How can a binder fit against a helix that mixes small nonpolar side chains with charged ones, while also satisfying the backbone groups of the loop beside it? That is the problem posed by this site on a transglycosylase SLT domain-containing protein from Pseudomonadota. The binder is a nanobody, numbered sequentially along its chain rather than by an antibody scheme. Every structure and effect on binding described here comes from computation, not experiment.

Target sequence: MTQKPAVGSQSAQLTTTKDTNESARLIEIRALVEANNRSKLGTDLIICQIYMESRFDAHAGAGHDARGLMQMQRQGVQQVFKYRKQKELGHMPSDAQTQAAFAEGAALHDSNAIFDEATNIGLGTEYMQYWLDTSPSIAAAYARYRGVANGIYYKKISECAERLHADPTSMQLLREMVK

Starting nanobody: QVQLVESGGALVQPGGSLRLSCAASGFSISSYMMRWYRQAPGKEREWVAAISRILNYTTYEDSVKGRFTISRDDARNTVYLQMNSLKPEDTAVYYCAAVDRSRSPVLLVDDSYTHWGQGTQVTVSS

In silico complex, binder last:
Amino acid sequence: MTQKPAVGSQSAQLTTTKDTNESARLIEIRALVEANNRSKLGTDLIICQIYMESRFDAHAGAGHDARGLMQMQRQGVQQVFKYRKQKELGHMPSDAQTQAAFAEGAALHDSNAIFDEATNIGLGTEYMQYWLDTSPSIAAAYARYRGVANGIYYKKISECAERLHADPTSMQLLREMVK
Amino acid sequence: QVQLVESGGALVQPGGSLRLSCAASGFSISSYMMRWYRQAPGKEREWVAAISRILNYTTYEDSVKGRFTISRDDARNTVYLQMNSLKPEDTAVYYCAAVDRSRSPVLLVDDSYTHWGQGTQVTVSS
């Protein structure tokens, strides 16, 4: 018995009706987030963020810079690899160590591995944890992540997360959030 | 009374195997995502492995991937960590944690919302 998925839950050639797929997909996404969330952010918040970013499409952004479930940009993946090195060292990496980490992050982002669901969620939530560790609040972390101070993105996903927490199988709540 | 009790920690030689158990009482693990952490002397506690509440999806810290396997048996209210090909670097106190997703949709919070065990010592002699 393998302990990790051999293939992501996405077998495109076996796709059922849209409604059935969406209900099953939310269950899959929840399980993926539970297993792969590398942040202190809640499961329901990350689910809402994933829906906002990619509508649960693991291959969103093919051919573009923002890729996969959490729409990871090349620079964001590079920052994650630098932050991993910083935590390993216990201090800021040297310029040479930073360049090596950036090269490793860029190589992953530029490969098909960025679209693996577990990998993408892990990287995306590590990136969010970086912003949490360097910001005075969750709202500030999301403002810095978005580069926009108005707080609308965080307001949307946090309100959706509260509702989804109370009604954990509702695709309607997710569709309402993005209108 | 809510408890997580780890067992199975021992002194083993490099290359050996151990199976850790984490038995829960006073609550059902079926409602929780389950994780293993470890803390080596002089280091911060680090995440080791996680298993989802639904569909039993697993993930591992890079240094243990391929050597460690997390599993859960909700009927026995127990989580396991099978550790193979043990290295001296695996020497640590191992902690089981049950993360209570039902308390906050926005933040996985600190000790108030996570049940922790007391830990079990694993020592891999060099």
């Amino acid at each position: 018995m393998t302990q990790k998925p051999a293939v992501g839950s996405q077998s495109a050639q076996l796709t059922t009706t849209k409604d059935t797929n969406e209900s099953a997909r939310l269950i899959e996404i929840r399980a993926l987030v539970e297993a792969n969330n590398r942040s202190k952010l809640g499961t329901d918040l990350i689910i809402c963020q994933i829906y906002m970013e990619s509508r649960f499409d693991a291959h969103a952004g093919a051919g573009h810079d923002a890729r996969g479930l959490m729409q990871m940009q090349r620079q964001g993946v590079q920052q994650v690899f630098k932050y991993r090195k910083q935590k390993e060292l216990g201090h800021m990496p040297s310029d040479a160590q930073t360049q090596a980490a950036f090269a490793e992050g860029a190589a992953l982002h530029d490969s098909n591995a960025i679209f693996d669901e577990a990998t993408n969620i892990g990287l995306g939530t590590e990136y969010m944890q970086y912003w949490l560790d360097t910001s005075p609040s969750i709202a500030a972390a999301y403002a810095r992540y978005r580069g926009v101070a108005n707080g609308i993105y965080y307001k949307k996903i946090s309100e959706c997360a509260e509702r989804l927490h109370a009604d954990p199988t509702s695709m309607q709540l997710l569709r309402e959030m993005v209108k | 009374q809510v408890q997580l009790v780890e067992s199975g920690g021992a002194l083993v030689q490099p290359g050996g195997s151990l199976r850790l158990s984490c038995a829960a009482s006073g609550f059902s693990i079926s409602s929780y995502m389950m994780r293993w952490y470890r803390q080596a002397p002089g280091k911060e506690r680090e995440w080791v492995a996680a298993i989802s509440r639904i569909l039993n999806y697993t993930t591992y810290e890079d240094s243990v991937k391929g050597r460690f396997t997390i599993s859960r048996d909700d009927a026995r209210n127990t989580v396991y960590l099978q550790m193979n090909s043990l290295k001296p670097e695996d020497t640590a106190v191992y902690y089981c944690a049950a993360v209570d997703r039902s308390r906050s949709p926005v933040l996985l919070v600190d000790d108030s919302y996570t049940h922790w065990g007391q830990g079990t010592q694993v020592t891999v002699s060099s």

Each mutant is made from, and compared with, the incumbent, meaning the best design so far. All substitutions are in the binder.

What does p.Ser52Leu, in CDR2, do to the starting design?

Prediction: The mutant is predicted to bind worse. Binder Ser52 rests against Ala31 of the target helix, whereas the leucine mutant cannot be placed reliably on the target. A plausible reading is that leucine needs more room than this close approach allows.

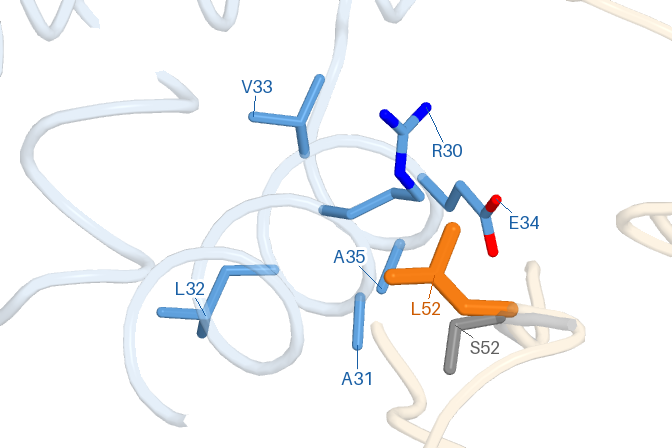
The p.Ser52Leu mutant laid onto the earlier pose, with the old side chain gray, the new one orange, and target residues including Ala31, Glu34 and Ala35 blue. Here and below, any dashes link polar atoms that lie close in one sampled model; the discussion ignores those that don't recur across predictions.

How does the CDR2 pair p.Ser52Met/p.Arg53Tyr fare?

Prediction: Together the substitutions are predicted to weaken binding. In the incumbent, Ser52 meets target Ala31, while Arg53 engages target Glu34 through packing, a salt bridge and a backbone hydrogen bond. The mutant has no dependable binding geometry, and the pair cannot separate added bulk from lost charge.

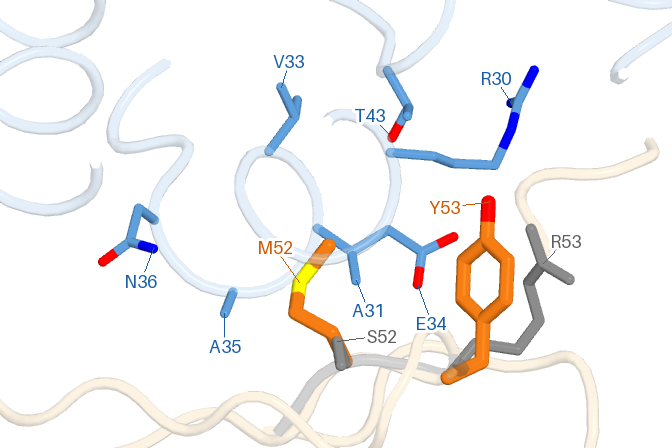
The p.Ser52Met/p.Arg53Tyr mutant overlaid on the earlier pose, near target Arg30, Ala31 and Glu34.

What happens with p.Arg53Tyr alone?

Prediction: This mutant is also predicted to bind worse, and its placement is uncertain. Neutral tyrosine cannot replace the salt bridge to target Glu34, which suggests that arginine earns its place despite the like charge of target Arg30 nearby.

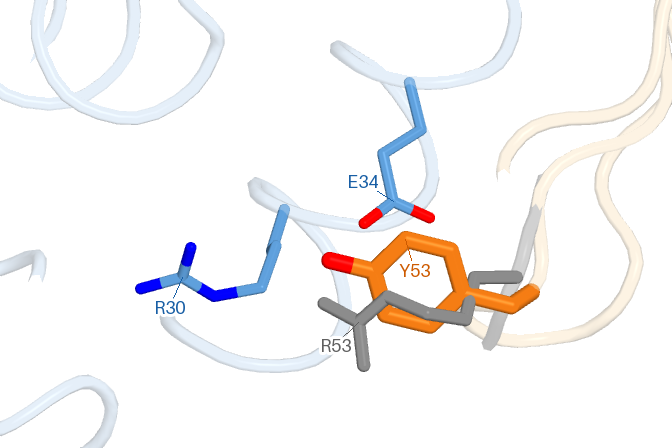
The p.Arg53Tyr mutant overlaid on the earlier pose, with target Arg30 and Glu34.

What follows from p.Asn56Ser/p.Val106Ile, in CDR2 and CDR3 respectively?

Prediction: The pair is predicted to strengthen binding, and this mutant becomes the incumbent. Binder position 56 has no steady target contact before or after. Ile106 keeps valine's backbone hydrogen bond to target Gly42 and, being one carbon larger, also reaches target Leu45 and Ser158. That packing is the likelier explanation, although neither substitution is tested alone.

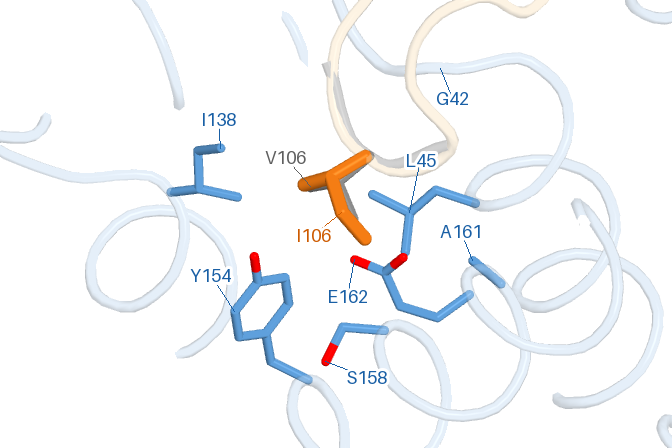
The p.Val106Ile substitution among target Gly42, Leu45 and Ser158.

How does CDR2 respond to p.Leu55Tyr?

Prediction: Binding is predicted to weaken. Binder Leu55 nestles against target Ile27, Glu28 and Ala31, but no trustworthy arrangement emerges with tyrosine. Its long, flat ring may fit this patch less well than a branched aliphatic chain.

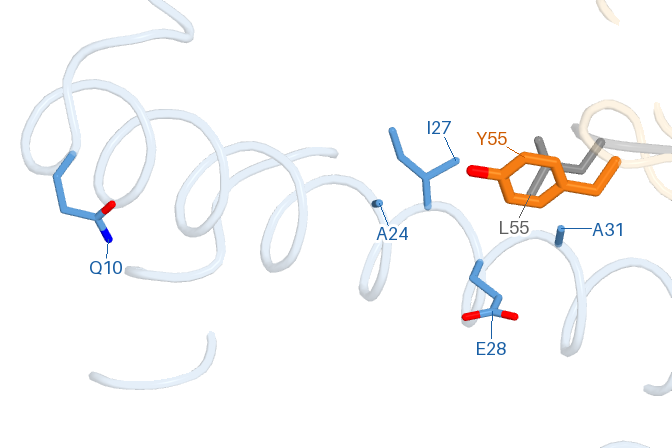
The p.Leu55Tyr substitution beside target Ile27, Glu28 and Ala31.

What comes of exchanging aromatic residues in CDR2 with p.Tyr57Trp?

Prediction: The mutant is predicted to bind far worse. Binder Tyr57 lies against target Ala31 and Leu32, while the tryptophan complex is too uncertain to interpret. The broader indole may not fit where a single ring does.

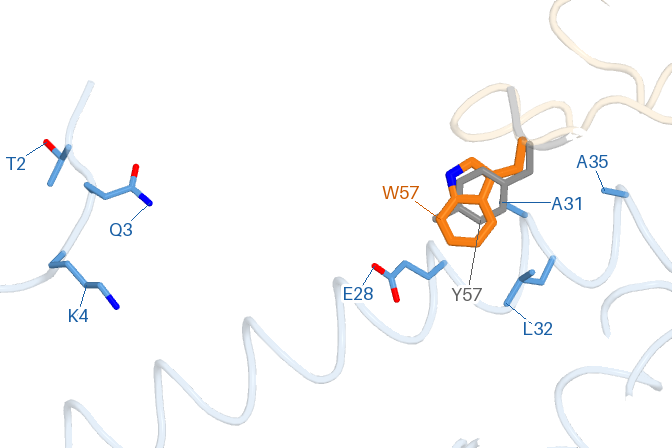
The p.Tyr57Trp substitution near target Glu28, Ala31 and Leu32.

What is the effect of adding a methyl group through p.Ser52Thr?

Prediction: The substitution is predicted to weaken binding. Threonine retains the contact with target Ala31 and adds target Ala35, and binder Arg101 gains a hydrogen bond to the backbone of target Asn37. However, binder Trp47 leaves target Arg38, and hydrogen bonds from binder Arg53 and Thr59 to target Glu34 and Asn36, respectively, disappear. Even this little extra bulk seems to displace its neighbours.

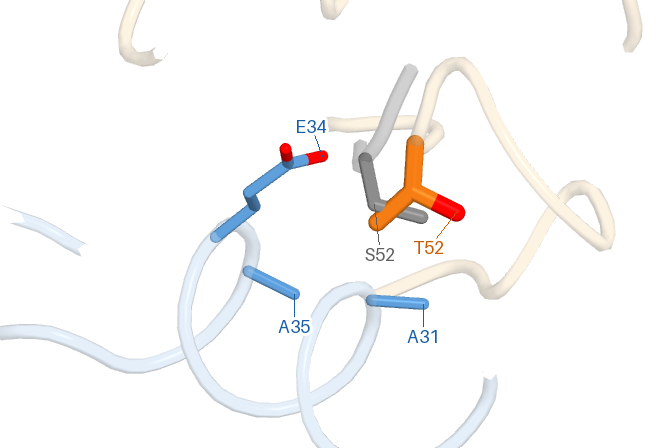
The p.Ser52Thr substitution with target Ala31, Glu34 and Ala35.

Where does p.Arg35His, in CDR1, rank against the incumbent?

Prediction: It is predicted to bind much worse. Binder Arg35 only grazes target Glu34 and Asn37, yet the histidine mutant finds no convincing placement. Such light contacts do not explain so large an effect.

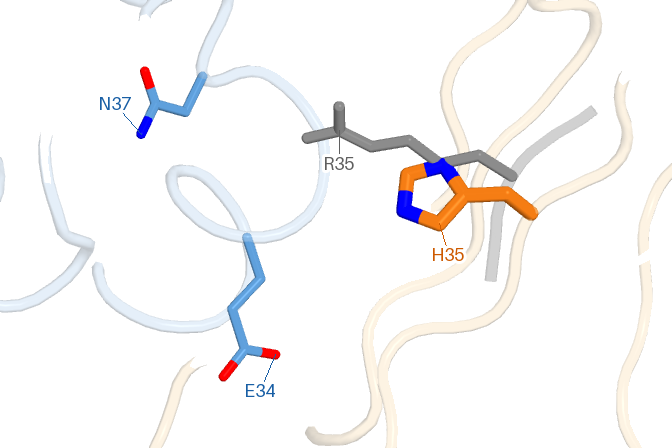
The p.Arg35His substitution near target Glu34 and Asn37.

What does an aromatic ring do in p.Ser52Tyr?

Prediction: It is predicted to weaken binding greatly. Serine's contact with target Ala31 gives way to a complex with no reliable geometry. Crowding would account for this, as it would for leucine and threonine at the same position.

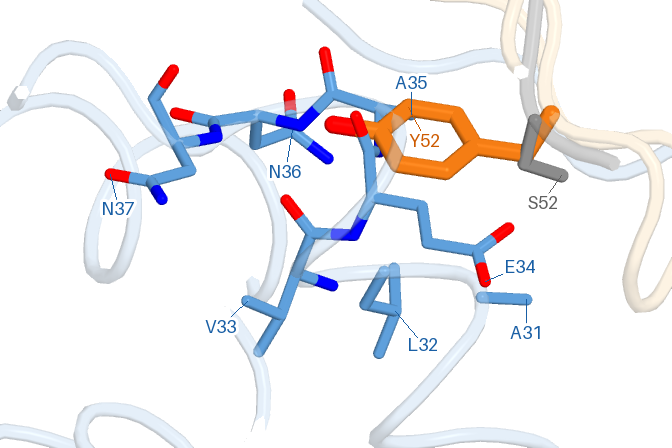
The p.Ser52Tyr mutant overlaid on the earlier pose, along target Ala31 through Asn37.

How does p.Arg35Leu compare with the incumbent?

Prediction: This mutant is predicted to bind worse. Arginine's glancing contacts with target Glu34 and Asn37 again explain little, and leucine's cannot be assigned. Both replacements are shorter and largely or wholly uncharged, so arginine's reach or charge may matter.

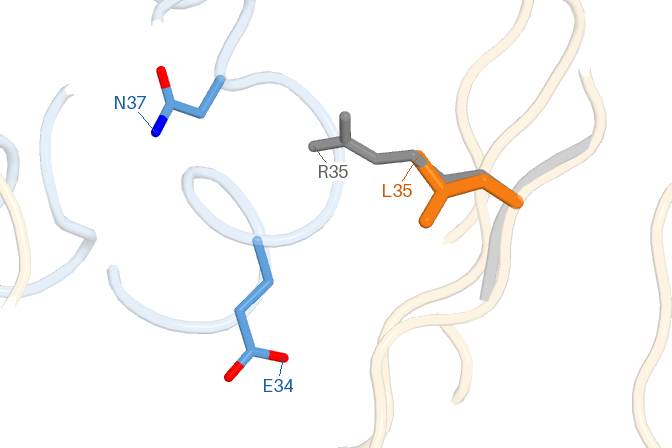
The p.Arg35Leu mutant overlaid on the earlier pose, with target Glu34 and Asn37.

What does p.Arg101Val do in CDR3?

Prediction: The mutant is predicted to bind better and takes over as incumbent. Arginine only brushes target Glu34 and Thr43, and valine brushes these and target His165. Elsewhere, binder Ser52 gains contact with target Glu34, and packing against target Ala161 and Glu162 passes from binder Pro105 to Ile106. Pro105 also loses its backbone hydrogen bond to target Leu45. Removing a long, charged side chain with no firm partner may let the loop settle differently.

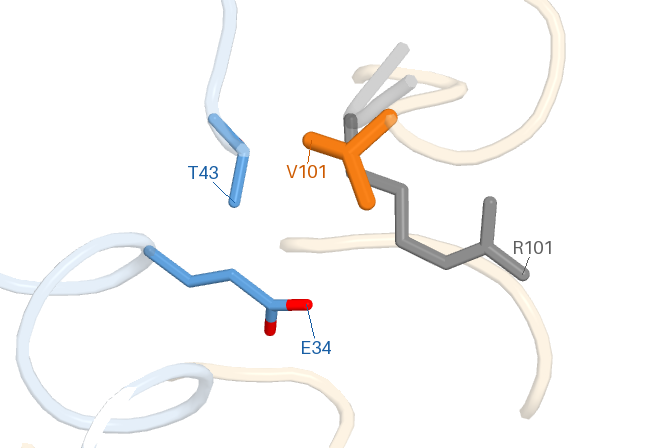
The p.Arg101Val substitution beside target Glu34 and Thr43.

Further along CDR3, what is the result of p.Leu108Val?

Prediction: The substitution is predicted to strengthen binding and is kept. Leucine's packing against target Lys40 and Ile138 gives way to a backbone hydrogen bond with Lys40. Binder Pro105 regains its bond to target Leu45 and packs against target Asp44 and Ala161. In exchange, binder Ile106 parts from target Ala161 and His165, and binder Leu107 loses a backbone bond to target Gly42. Valine's preference for an extended backbone may suit this pairing of chains.

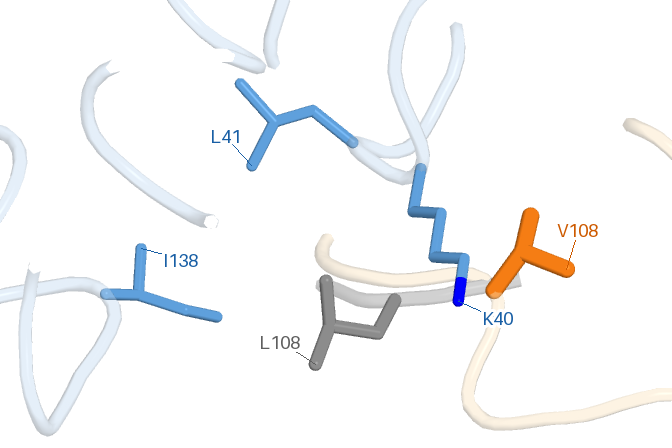
The p.Leu108Val substitution with target Lys40, Leu41 and Ile138.

What happens when p.Met33Ala shortens a CDR1 side chain?

Prediction: This mutant is predicted to bind better, making it the incumbent. Methionine presses against target Glu34, which alanine hardly reaches. Meanwhile binder Ala50 and Ile54 gain packing against target Ala35 and Ile27, respectively, and the backbone of binder Val101 hydrogen-bonds to target Thr43. Methionine may have been holding the surfaces apart.

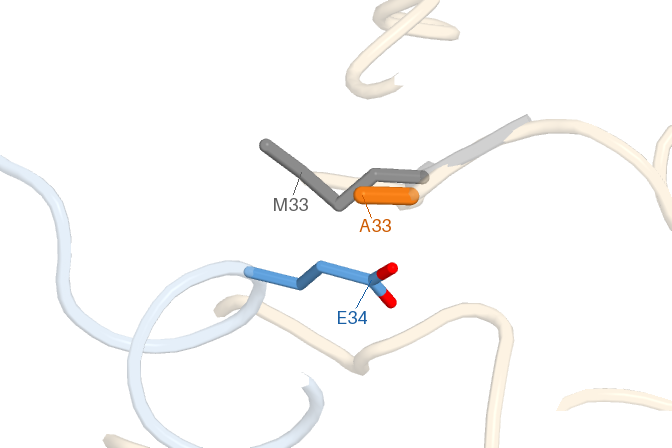
The p.Met33Ala substitution next to target Glu34.

How does a polar amide fare in CDR3 with p.Val101Asn?

Prediction: Weaker binding is predicted, so valine stays. Valine packs against target Glu34 and bonds to target Thr43 through its backbone, whereas asparagine both packs against and hydrogen-bonds to Thr43. Binder Ser102 gains a backbone hydrogen bond to target His165, but binder Ile54 loses target Ile27. The new polar contacts apparently fail to repay the lost packing.

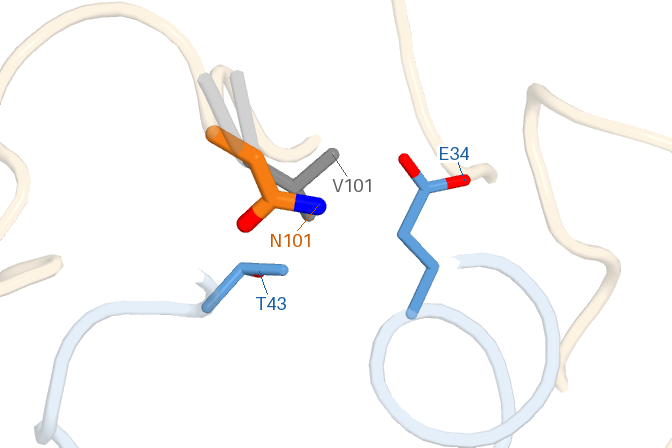
The p.Val101Asn substitution beside target Glu34 and Thr43.

What does p.Leu55Ser do in CDR2?

Prediction: The mutant is predicted to bind far worse. Where leucine covers target Ile27, Glu28 and Ala31, serine merely skims Ile27. Neighbouring binder Ile54 also loses its packing against target Ile27, Arg30 and Ala31, suggesting that leucine seats this part of the loop.

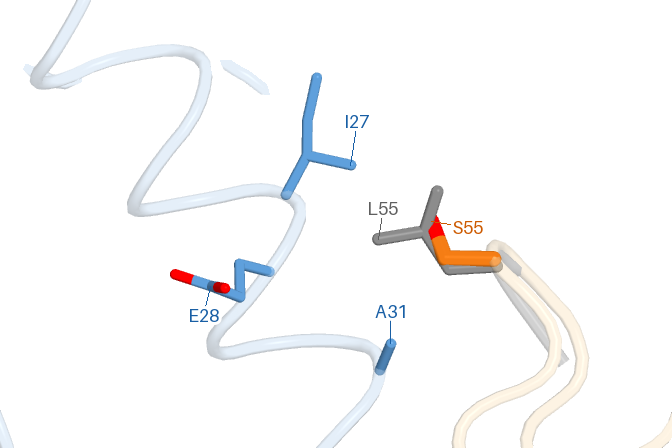
The p.Leu55Ser substitution near target Ile27, Glu28 and Ala31.

The best design overall carries p.Met33Ala/p.Asn56Ser/p.Arg101Val/p.Val106Ile/p.Leu108Val. It is predicted to bind far better than the start, with a confidently modelled interface.

Final nanobody: QVQLVESGGALVQPGGSLRLSCAASGFSISSYAMRWYRQAPGKEREWVAAISRILSYTTYEDSVKGRFTISRDDARNTVYLQMNSLKPEDTAVYYCAAVDVSRSPILVVDDSYTHWGQGTQVTVSS

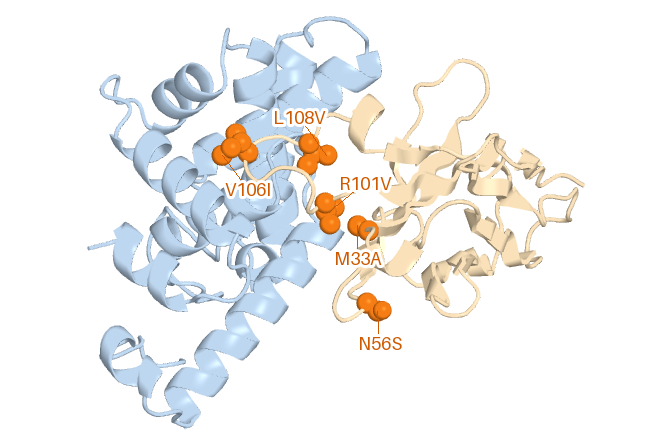
The whole final complex, with the target pale blue, the binder pale orange and side chains that differ from the start as orange spheres.

Against this target, the predictions favor a CDR2 fitted closely to the helix. That means a small serine at binder position 52, Arg53 paired with target Glu34, aliphatic packing from binder Ile54 and Leu55, and Tyr57 against target Ala31 and Leu32. Binder Trp47 and Thr59 extend this surface to target Arg38 and Asn36.

In CDR3, they favor backbone hydrogen bonds from binder Pro105, Ile106 and Val108 to target Leu45, Gly42 and Lys40, respectively, with branched nonpolar side chains at binder positions 101, 106 and 108. In CDR1, they favor a small residue at 33 and keeping Arg35 despite its sparse contacts. The binder changes they disfavor are added bulk at 52, large rings in place of Arg53, Leu55 or Tyr57, a small polar residue at 55, and arginine or asparagine at 101.